# Nanobody substitutions against a zinc-ribbon domain-containing protein

The target is a zinc-ribbon domain-containing protein from *Ellagibacter isourolithinifaciens*.

Target sequence: MLAGFNDLATTHPDIAAMWHPRMNKRLKPTSVQAISRKSVWWRGECGHVYQMAVRDRVRAKPGYCPYCSGRKRPERPIRLG

Starting nanobody, numbered sequentially along the chain: QVQLVESGGSLVQPGGSLRLSCAASGRTDSILVMGWFRQAPGKEREFVAAITVYFGRINYADSAKGRFTLSRDNTKNTVYLQMNSLKPDDTAVYYCAALIPYGDKGRYGEGIYWGQGTQVTVSS

A model of the two together, with the target as the first chain:
Amino acid sequence: MLAGFNDLATTHPDIAAMWHPRMNKRLKPTSVQAISRKSVWWRGECGHVYQMAVRDRVRAKPGYCPYCSGRKRPERPIRLG
Amino acid sequence: QVQLVESGGSLVQPGGSLRLSCAASGRTDSILVMGWFRQAPGKEREFVAAITVYFGRINYADSAKGRFTLSRDNTKNTVYLQMNSLKPDDTAVYYCAALIPYGDKGRYGEGIYWGQGTQVTVSS
């Protein structure tokens, strides 16, 4: 892993933007690759906080959220969704 | 199947400037990141700078910030490293690198292609 070159923050900045700012302790988007199996905390655009492996978050649809998909719809311009 | 050809390495005086080029050829449409690394004798290869192809985000190592500028010519798949205020500590073989994702089972995830290297020597 070559930080600044092949890390998640470099290769997938849109995914890295969902990284939870405080719940991942010392783990940063610059310390993992997109293929990492590490389970980390995310904060989606919907505002929900959840754990998910990095590689699974990369493969999931950008709007995917375990809470929205199981209980609530993803945020949209019209919440009737 | 990407080939990288560096050029521009030379002998320069301290405080001088030098511009390195790296031209990519082959299947360049899959390149995600291009960048520069360097290796001084007896040291490990270290990151210098990288640019993301699609977003144009540039990362610099602390040793390069303020002195080196990375740029990319989108029409020619070429990256340039402008090196100013060169110091003897910048003496190294400079390697171009390109990152190409492999969409397979993830054990390797991504392929890194390296150029042959170009020697930069900063000496009085």

Every structure and binding outcome here is a computer prediction, and none has been measured.

## Across the three CDRs

The starting nanobody is our first template, and we begin with Phe55Tyr in its CDR2, where the phenylalanine has no consistent contact with the target. Computed against the template, binding is essentially flat. The tyrosine rests on target Pro13, but binder Ala50 loses contact with target Phe5, so gain and loss may cancel. We keep the phenylalanine.

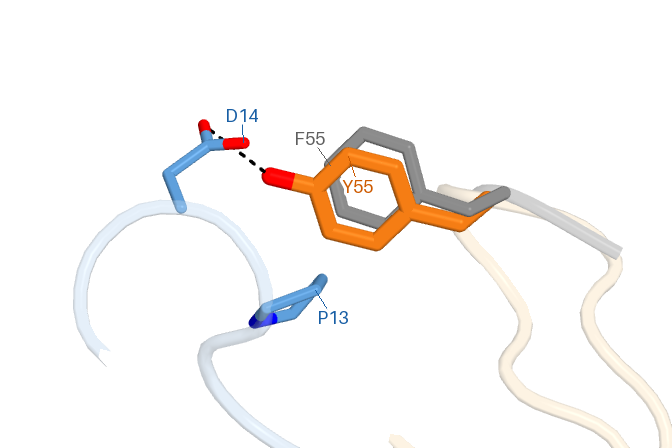
Phe55Tyr near target Pro13 and Asp14, with the old side chain in gray, the new one in orange and target residues in blue. In every panel, a dashed line is a polar contact in that particular model; the text follows the consensus of the predictions, so the two can differ.

Val33Met lengthens a CDR1 side chain that packs against target Phe5 and Thr10. The prediction places this design far below the template, and the model cannot settle on a bound arrangement. Methionine is just as hydrophobic in character, so I suspect the problem is room.

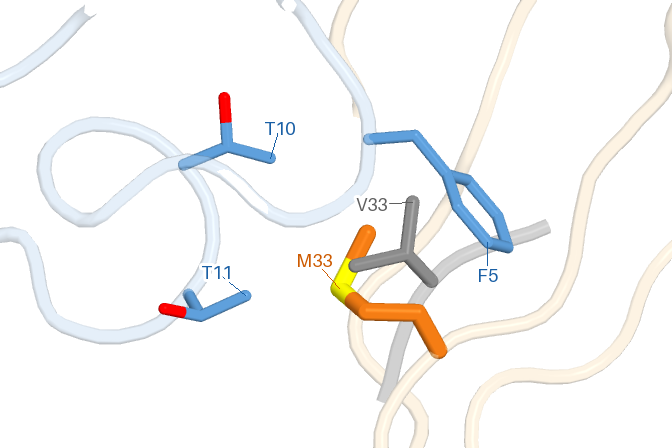
Val33Met with target Phe5, Thr10 and Thr11.

In CDR3, Gly109Ser adds a small side chain to a residue that only grazes target Ile35. From what the model says, it has little effect on binding. Serine grazes Ile35 too, apparently adding nothing useful, and the template stands.

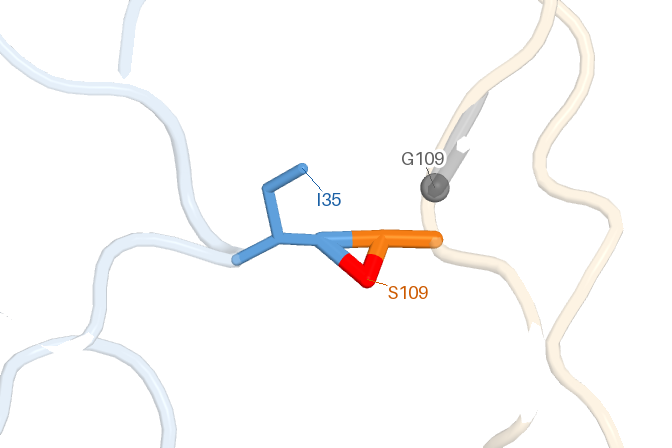
Gly109Ser beside target Ile35.

Ala97Asn, at the base of CDR3, replaces a methyl group lying against target Phe5. It is predicted to make a much looser binder, with no dependable placement on the target. An amide is bulkier and needs hydrogen-bond partners, which a snug spot beside a phenyl ring probably cannot supply.

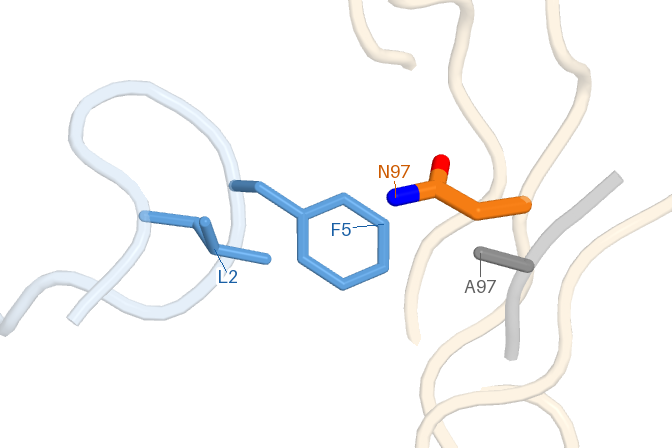
Ala97Asn with target Leu2 and Phe5.

Glu110Val removes a CDR3 carboxylate that brushes target Asn6, Thr11 and Gln33. In the model this is a setback. Valine finds no lasting contact, and binder Thr52 comes off target Thr10. Elsewhere, the backbones of binder Lys105 and Arg107 gain hydrogen bonds to target His12 and Arg59 respectively, and binder Tyr108 packs on that arginine. The loop seems to resettle, though the contacts do not explain why it fares worse.

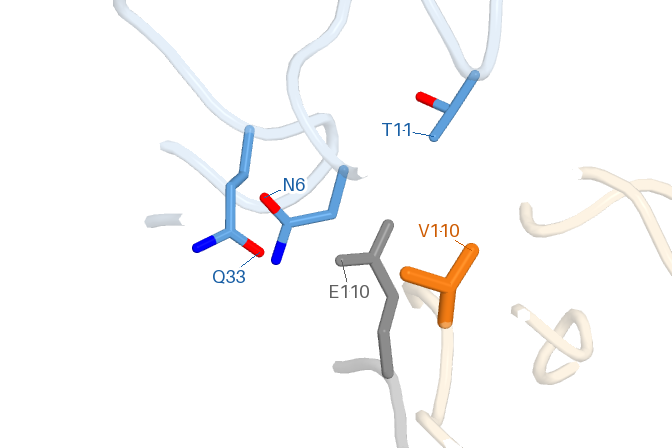
Glu110Val with target Asn6, Thr11 and Gln33.

Ala50Glu/Arg57His/Ile112Thr changes two residues that touch target Phe5, Ala50 in CDR2 and Ile112 in CDR3, along with Arg57, which hydrogen-bonds to the backbone of target Ala9. Computed against the template, the result is strongly negative for binding, and no convincing complex emerges. A carboxylate beside Phe5 is my first suspect, but three simultaneous changes leave the cause open.

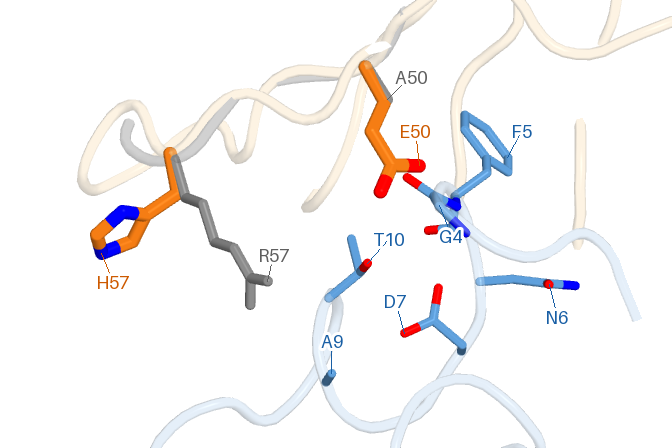
Ala50Glu and Arg57His, laid onto the earlier design's pose, with target Gly4, Phe5, Asn6, Asp7, Ala9 and Thr10.

Gly103Tyr/Ile112Thr pairs a change at a CDR3 glycine that has no regular target contact with a smaller replacement for the isoleucine on target Phe5. The prediction puts it above the template, so it becomes the new template. Thr112 still packs on Phe5, presumably through its methyl group, while Tyr103 stays clear of the target. The only new encounter brings binder Arg107 near target Arg55, and like charges hardly explain a gain. The loop may be better shaped, but neither substitution can take the credit alone.

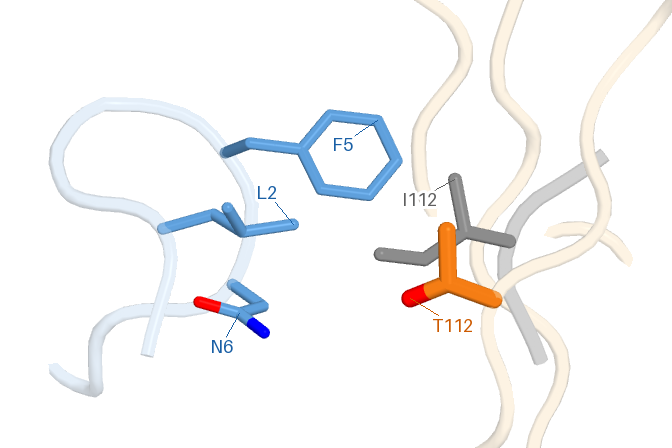
Ile112Thr with target Leu2, Phe5 and Asn6.

## CDR3 position 108

Tyr108Lys replaces an aromatic ring that leans on target Ile35. From what the model says, it likely diminishes binding. Lysine holds no steady contact, and a flexible, charged chain is probably a poor stand-in for a broad ring against isoleucine.

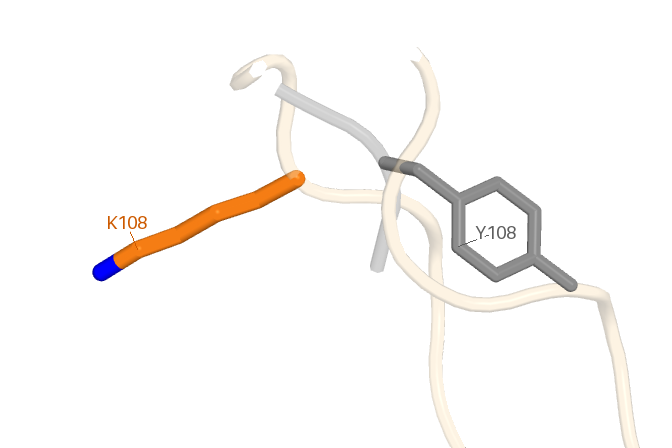
Tyr108Lys, with the old binder laid onto the new pose and no target residue close enough to draw.

Tyr108Glu puts the opposite charge in place of the same ring on target Ile35. This design is predicted to bind more loosely than the template. The glutamate forms a salt bridge with target Arg59, and binder Arg107 is no longer close to target Arg55, both seemingly helpful. But the Ile35 packing goes, as does a contact the template makes between binder Phe55 and target Pro13. I infer that the ring is worth more than the ion pair, and Tyr108 stays.

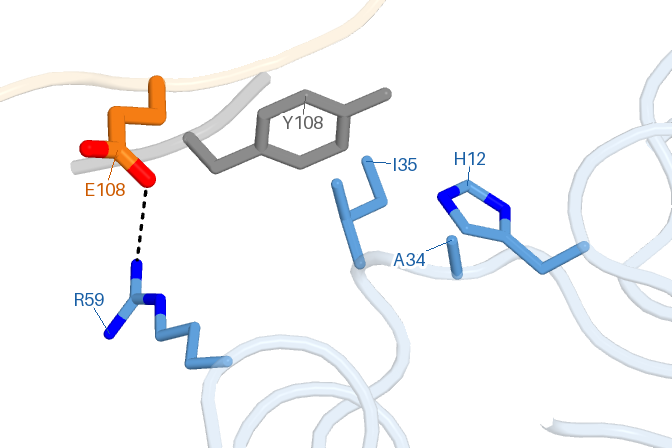
Tyr108Glu with target His12, Ala34, Ile35 and Arg59.

## Around target Phe5

Val33Phe/Asn59His enlarges the valine on target Phe5 and replaces a CDR2 asparagine that hydrogen-bonds to target Thr10 and the backbone of target Gly4. The model makes this a major setback and offers no reliable binding mode. Crowding at position 33 would agree with the methionine result, though disturbing the asparagine's hydrogen bonds could matter as much.

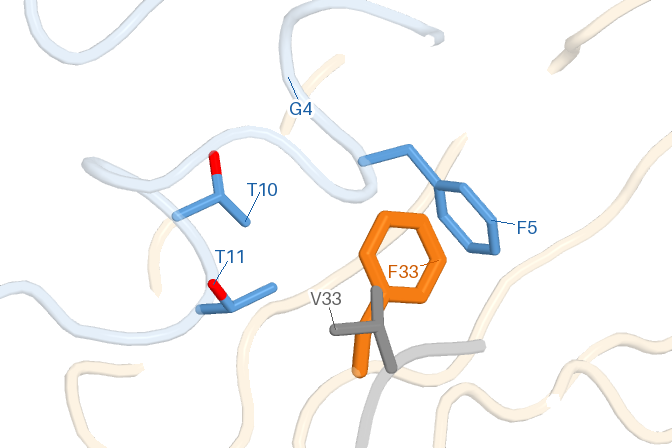
Val33Phe with target Gly4, Phe5, Thr10 and Thr11.

Gly35Val/Leu99Ser/Thr112Asp alters three binder residues around target Phe5: Gly35 just reaches it, Thr112 packs against it, and Leu99 contacts both it and target Asn6. Computed binding falls far short of the template's, with the partners' arrangement left uncertain. Added bulk, lost hydrophobic surface and a new charge arrive together, and any could be responsible.

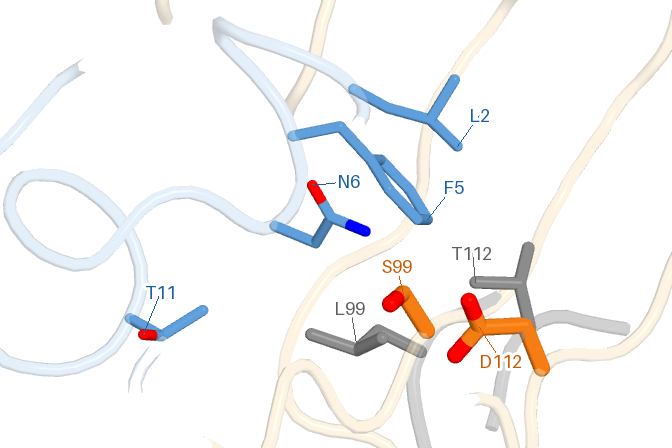
Thr112Asp and Leu99Ser, laid onto the earlier design's pose, with target Leu2, Phe5, Asn6 and Thr11.

Ala50Pro puts a proline at the start of CDR2, where alanine touches target Phe5. The prediction places it below the template. Proline loses that contact, binder Asn59 loses both hydrogen bonds, and binder Phe55 leaves target Pro13. A new salt bridge from binder Arg57 to target Asp14 evidently does not compensate. Proline restricts the backbone and lacks an amide hydrogen, so it may distort the strand and shift CDR2 against the target.

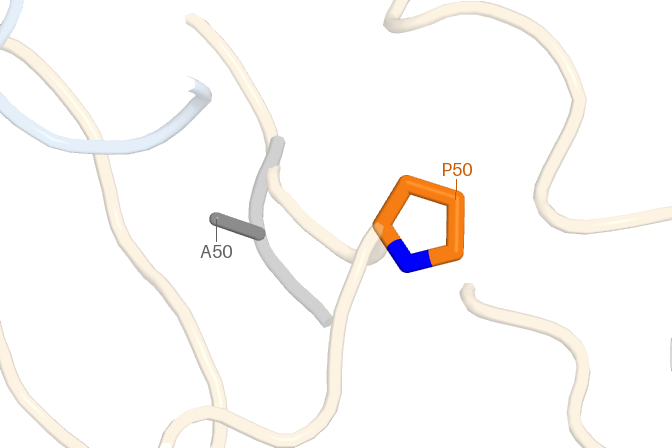
Ala50Pro, with the old binder laid onto the new pose and no target residue within drawing range.

Val33Arg brings a long, charged side chain to the valine's place against target Phe5. From what the model says, binding suffers greatly, and no trustworthy complex forms. Methionine, phenylalanine and arginine differ in chemistry but all exceed valine in size, which makes limited space the simplest reading.

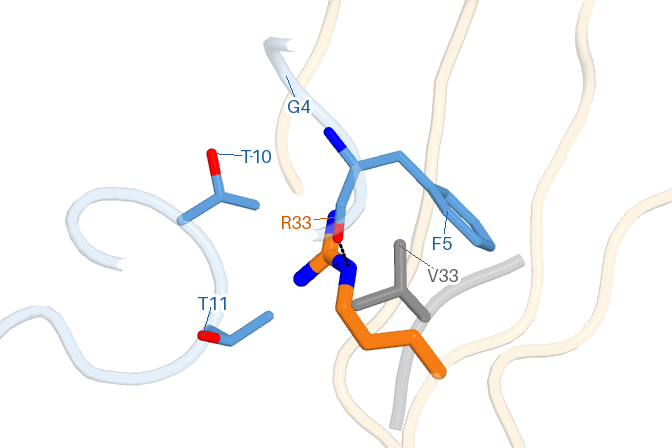
Val33Arg with target Gly4, Phe5, Thr10 and Thr11.

Ala50Ser/Ala97Asp makes polar residues of two binder alanines that contact target Phe5. The expected result is a far looser binder, which the model cannot place with confidence. Aspartate at 97 would echo the trouble with asparagine there, although the serine is not tested alone. Both alanines remain.

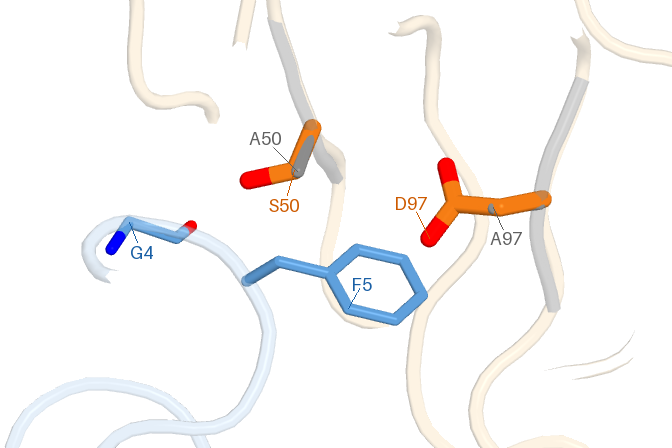
Ala50Ser/Ala97Asp, laid onto the earlier design's pose, with target Gly4 and Phe5.

## Along CDR3

Tyr102Glu exchanges a ring with no persistent target contact for a carboxylate. For predicted binding, it is a wash. The glutamate does not engage the target either, which probably explains why so different a side chain is tolerated. The template is unchanged.

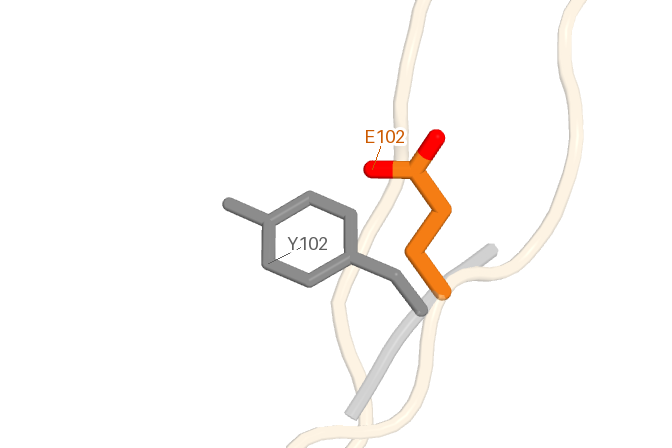
Tyr102Glu, with no target residue near enough to show.

Thr112Asp, now on its own, replaces the threonine against target Phe5. Computed against the template, it is sharply negative for binding and yields no well-defined complex. It is therefore sufficient to account for the earlier Gly35Val/Leu99Ser/Thr112Asp result, without clearing the other two substitutions. Isoleucine and threonine both offer the ring nonpolar carbon on a branched side chain, whereas aspartate would likely have to bury a charge.

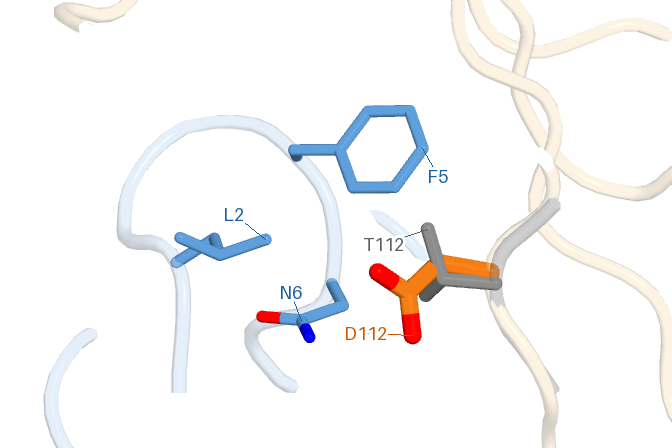
Thr112Asp with target Leu2, Phe5 and Asn6.

Tyr108Asp/Gly109Arg changes the binder tyrosine that packs on target Ile35 and the glycine that skims it. The prediction ranks the pair below the template. Asp108 makes only glancing contact with target Ile35 and Arg59, and Arg109 makes none that lasts. Losing the ring again seems costly, though the arginine may contribute.

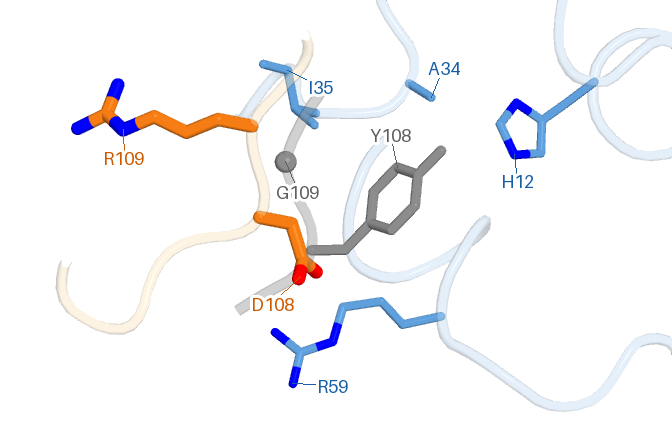
Tyr108Asp/Gly109Arg with target His12, Ala34, Ile35 and Arg59.

Leu99Val shortens the side chain lying on target Phe5 and Asn6. From what the model says, it likely enhances binding, and we carry it forward as the template. Valine keeps both contacts. In addition, binder Val33 reaches target Thr11, while binder Thr52 hydrogen-bonds to the backbone of target Thr10 and packs on target Pro13. Removing one carbon while staying hydrophobic may let the target seat closer to CDR1 and CDR2.

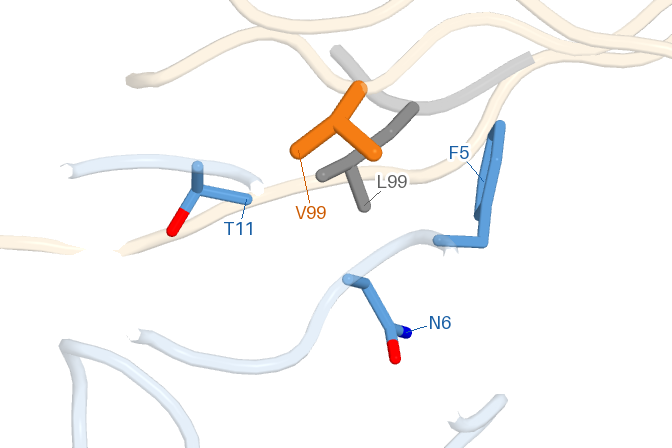
Leu99Val with target Phe5, Asn6 and Thr11.

## CDR2 and the target's Thr10 to Asp14 stretch

Thr52Asn/Phe55Tyr/Arg57Ile changes three CDR2 residues. In the template, Thr52 bonds to the target Thr10 backbone and touches target Pro13, Phe55 lies on target Pro13 and Asp14, and Arg57 only brushes target Ala9 and Pro13. The design is predicted to be a tighter binder and becomes the template.

Asn52 hydrogen-bonds to the backbone of both target Thr10 and Thr11. Tyr55 keeps the ring's packing and adds a hydrogen bond to Asp14, Ile57 packs on Pro13, and binder Asn59 now also rests against target Gly4. Each new side chain looks well matched, but their shares cannot be separated. Phe55Tyr alone was neutral on the starting nanobody, so any benefit from it may depend on its surroundings.

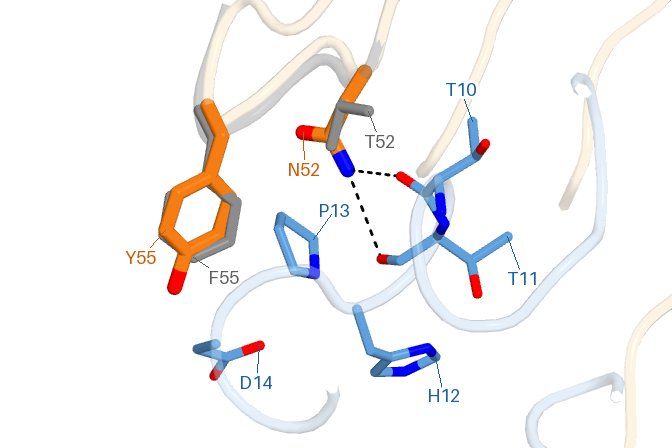
Thr52Asn and Phe55Tyr with target Thr10, Thr11, His12, Pro13 and Asp14.

## The assembled interface

The best design overall carries Thr52Asn/Phe55Tyr/Arg57Ile/Leu99Val/Gly103Tyr/Ile112Thr. It is predicted to bind far better than the starting nanobody, although the modelled interface is only moderately confident.

Its sequence is: QVQLVESGGSLVQPGGSLRLSCAASGRTDSILVMGWFRQAPGKEREFVAAINVYYGIINYADSAKGRFTLSRDNTKNTVYLQMNSLKPDDTAVYYCAAVIPYYDKGRYGEGTYWGQGTQVTVSS

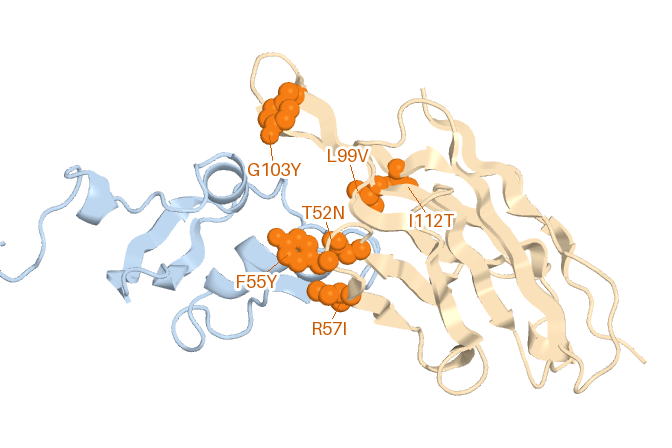
The whole final complex, with the target in pale blue, the binder in pale orange and the side chains that differ from the start as orange spheres.

## What this target wants from a binder

Above all, the predictions favor a close-fitting, uncharged pocket for target Phe5. Binder Val33, Ala50, Ala97, Val99 and Thr112 provide compact side chains, and framework Phe37 and Phe47 complete the lining. Binder Phe37 and Trp114 also cover target Leu2, though no framework position was varied.

Along the target's Thr10 to Asp14 stretch, the favored design combines hydrogen bonds with packing. Binder Asn52 and Asn59 bond to exposed target backbone, Ile57 and Tyr55 cover Pro13, and the tyrosine hydroxyl reaches Asp14.

In CDR3, the predictions favor keeping the aromatic ring at 108, which in the final model packs against target His12, Ala34, Ile35, Val58 and Arg59 and hydrogen-bonds to His12. They also prefer glutamate to valine at 110, where it ends up against target Ile35. Glutamate at 102 and serine at 109 make little difference.

The changes they disfavor are extra bulk at binder position 33, proline at 50, a larger polar residue at 97, an acidic group beside target Phe5, and a charged replacement for Tyr108, even one that forms a salt bridge.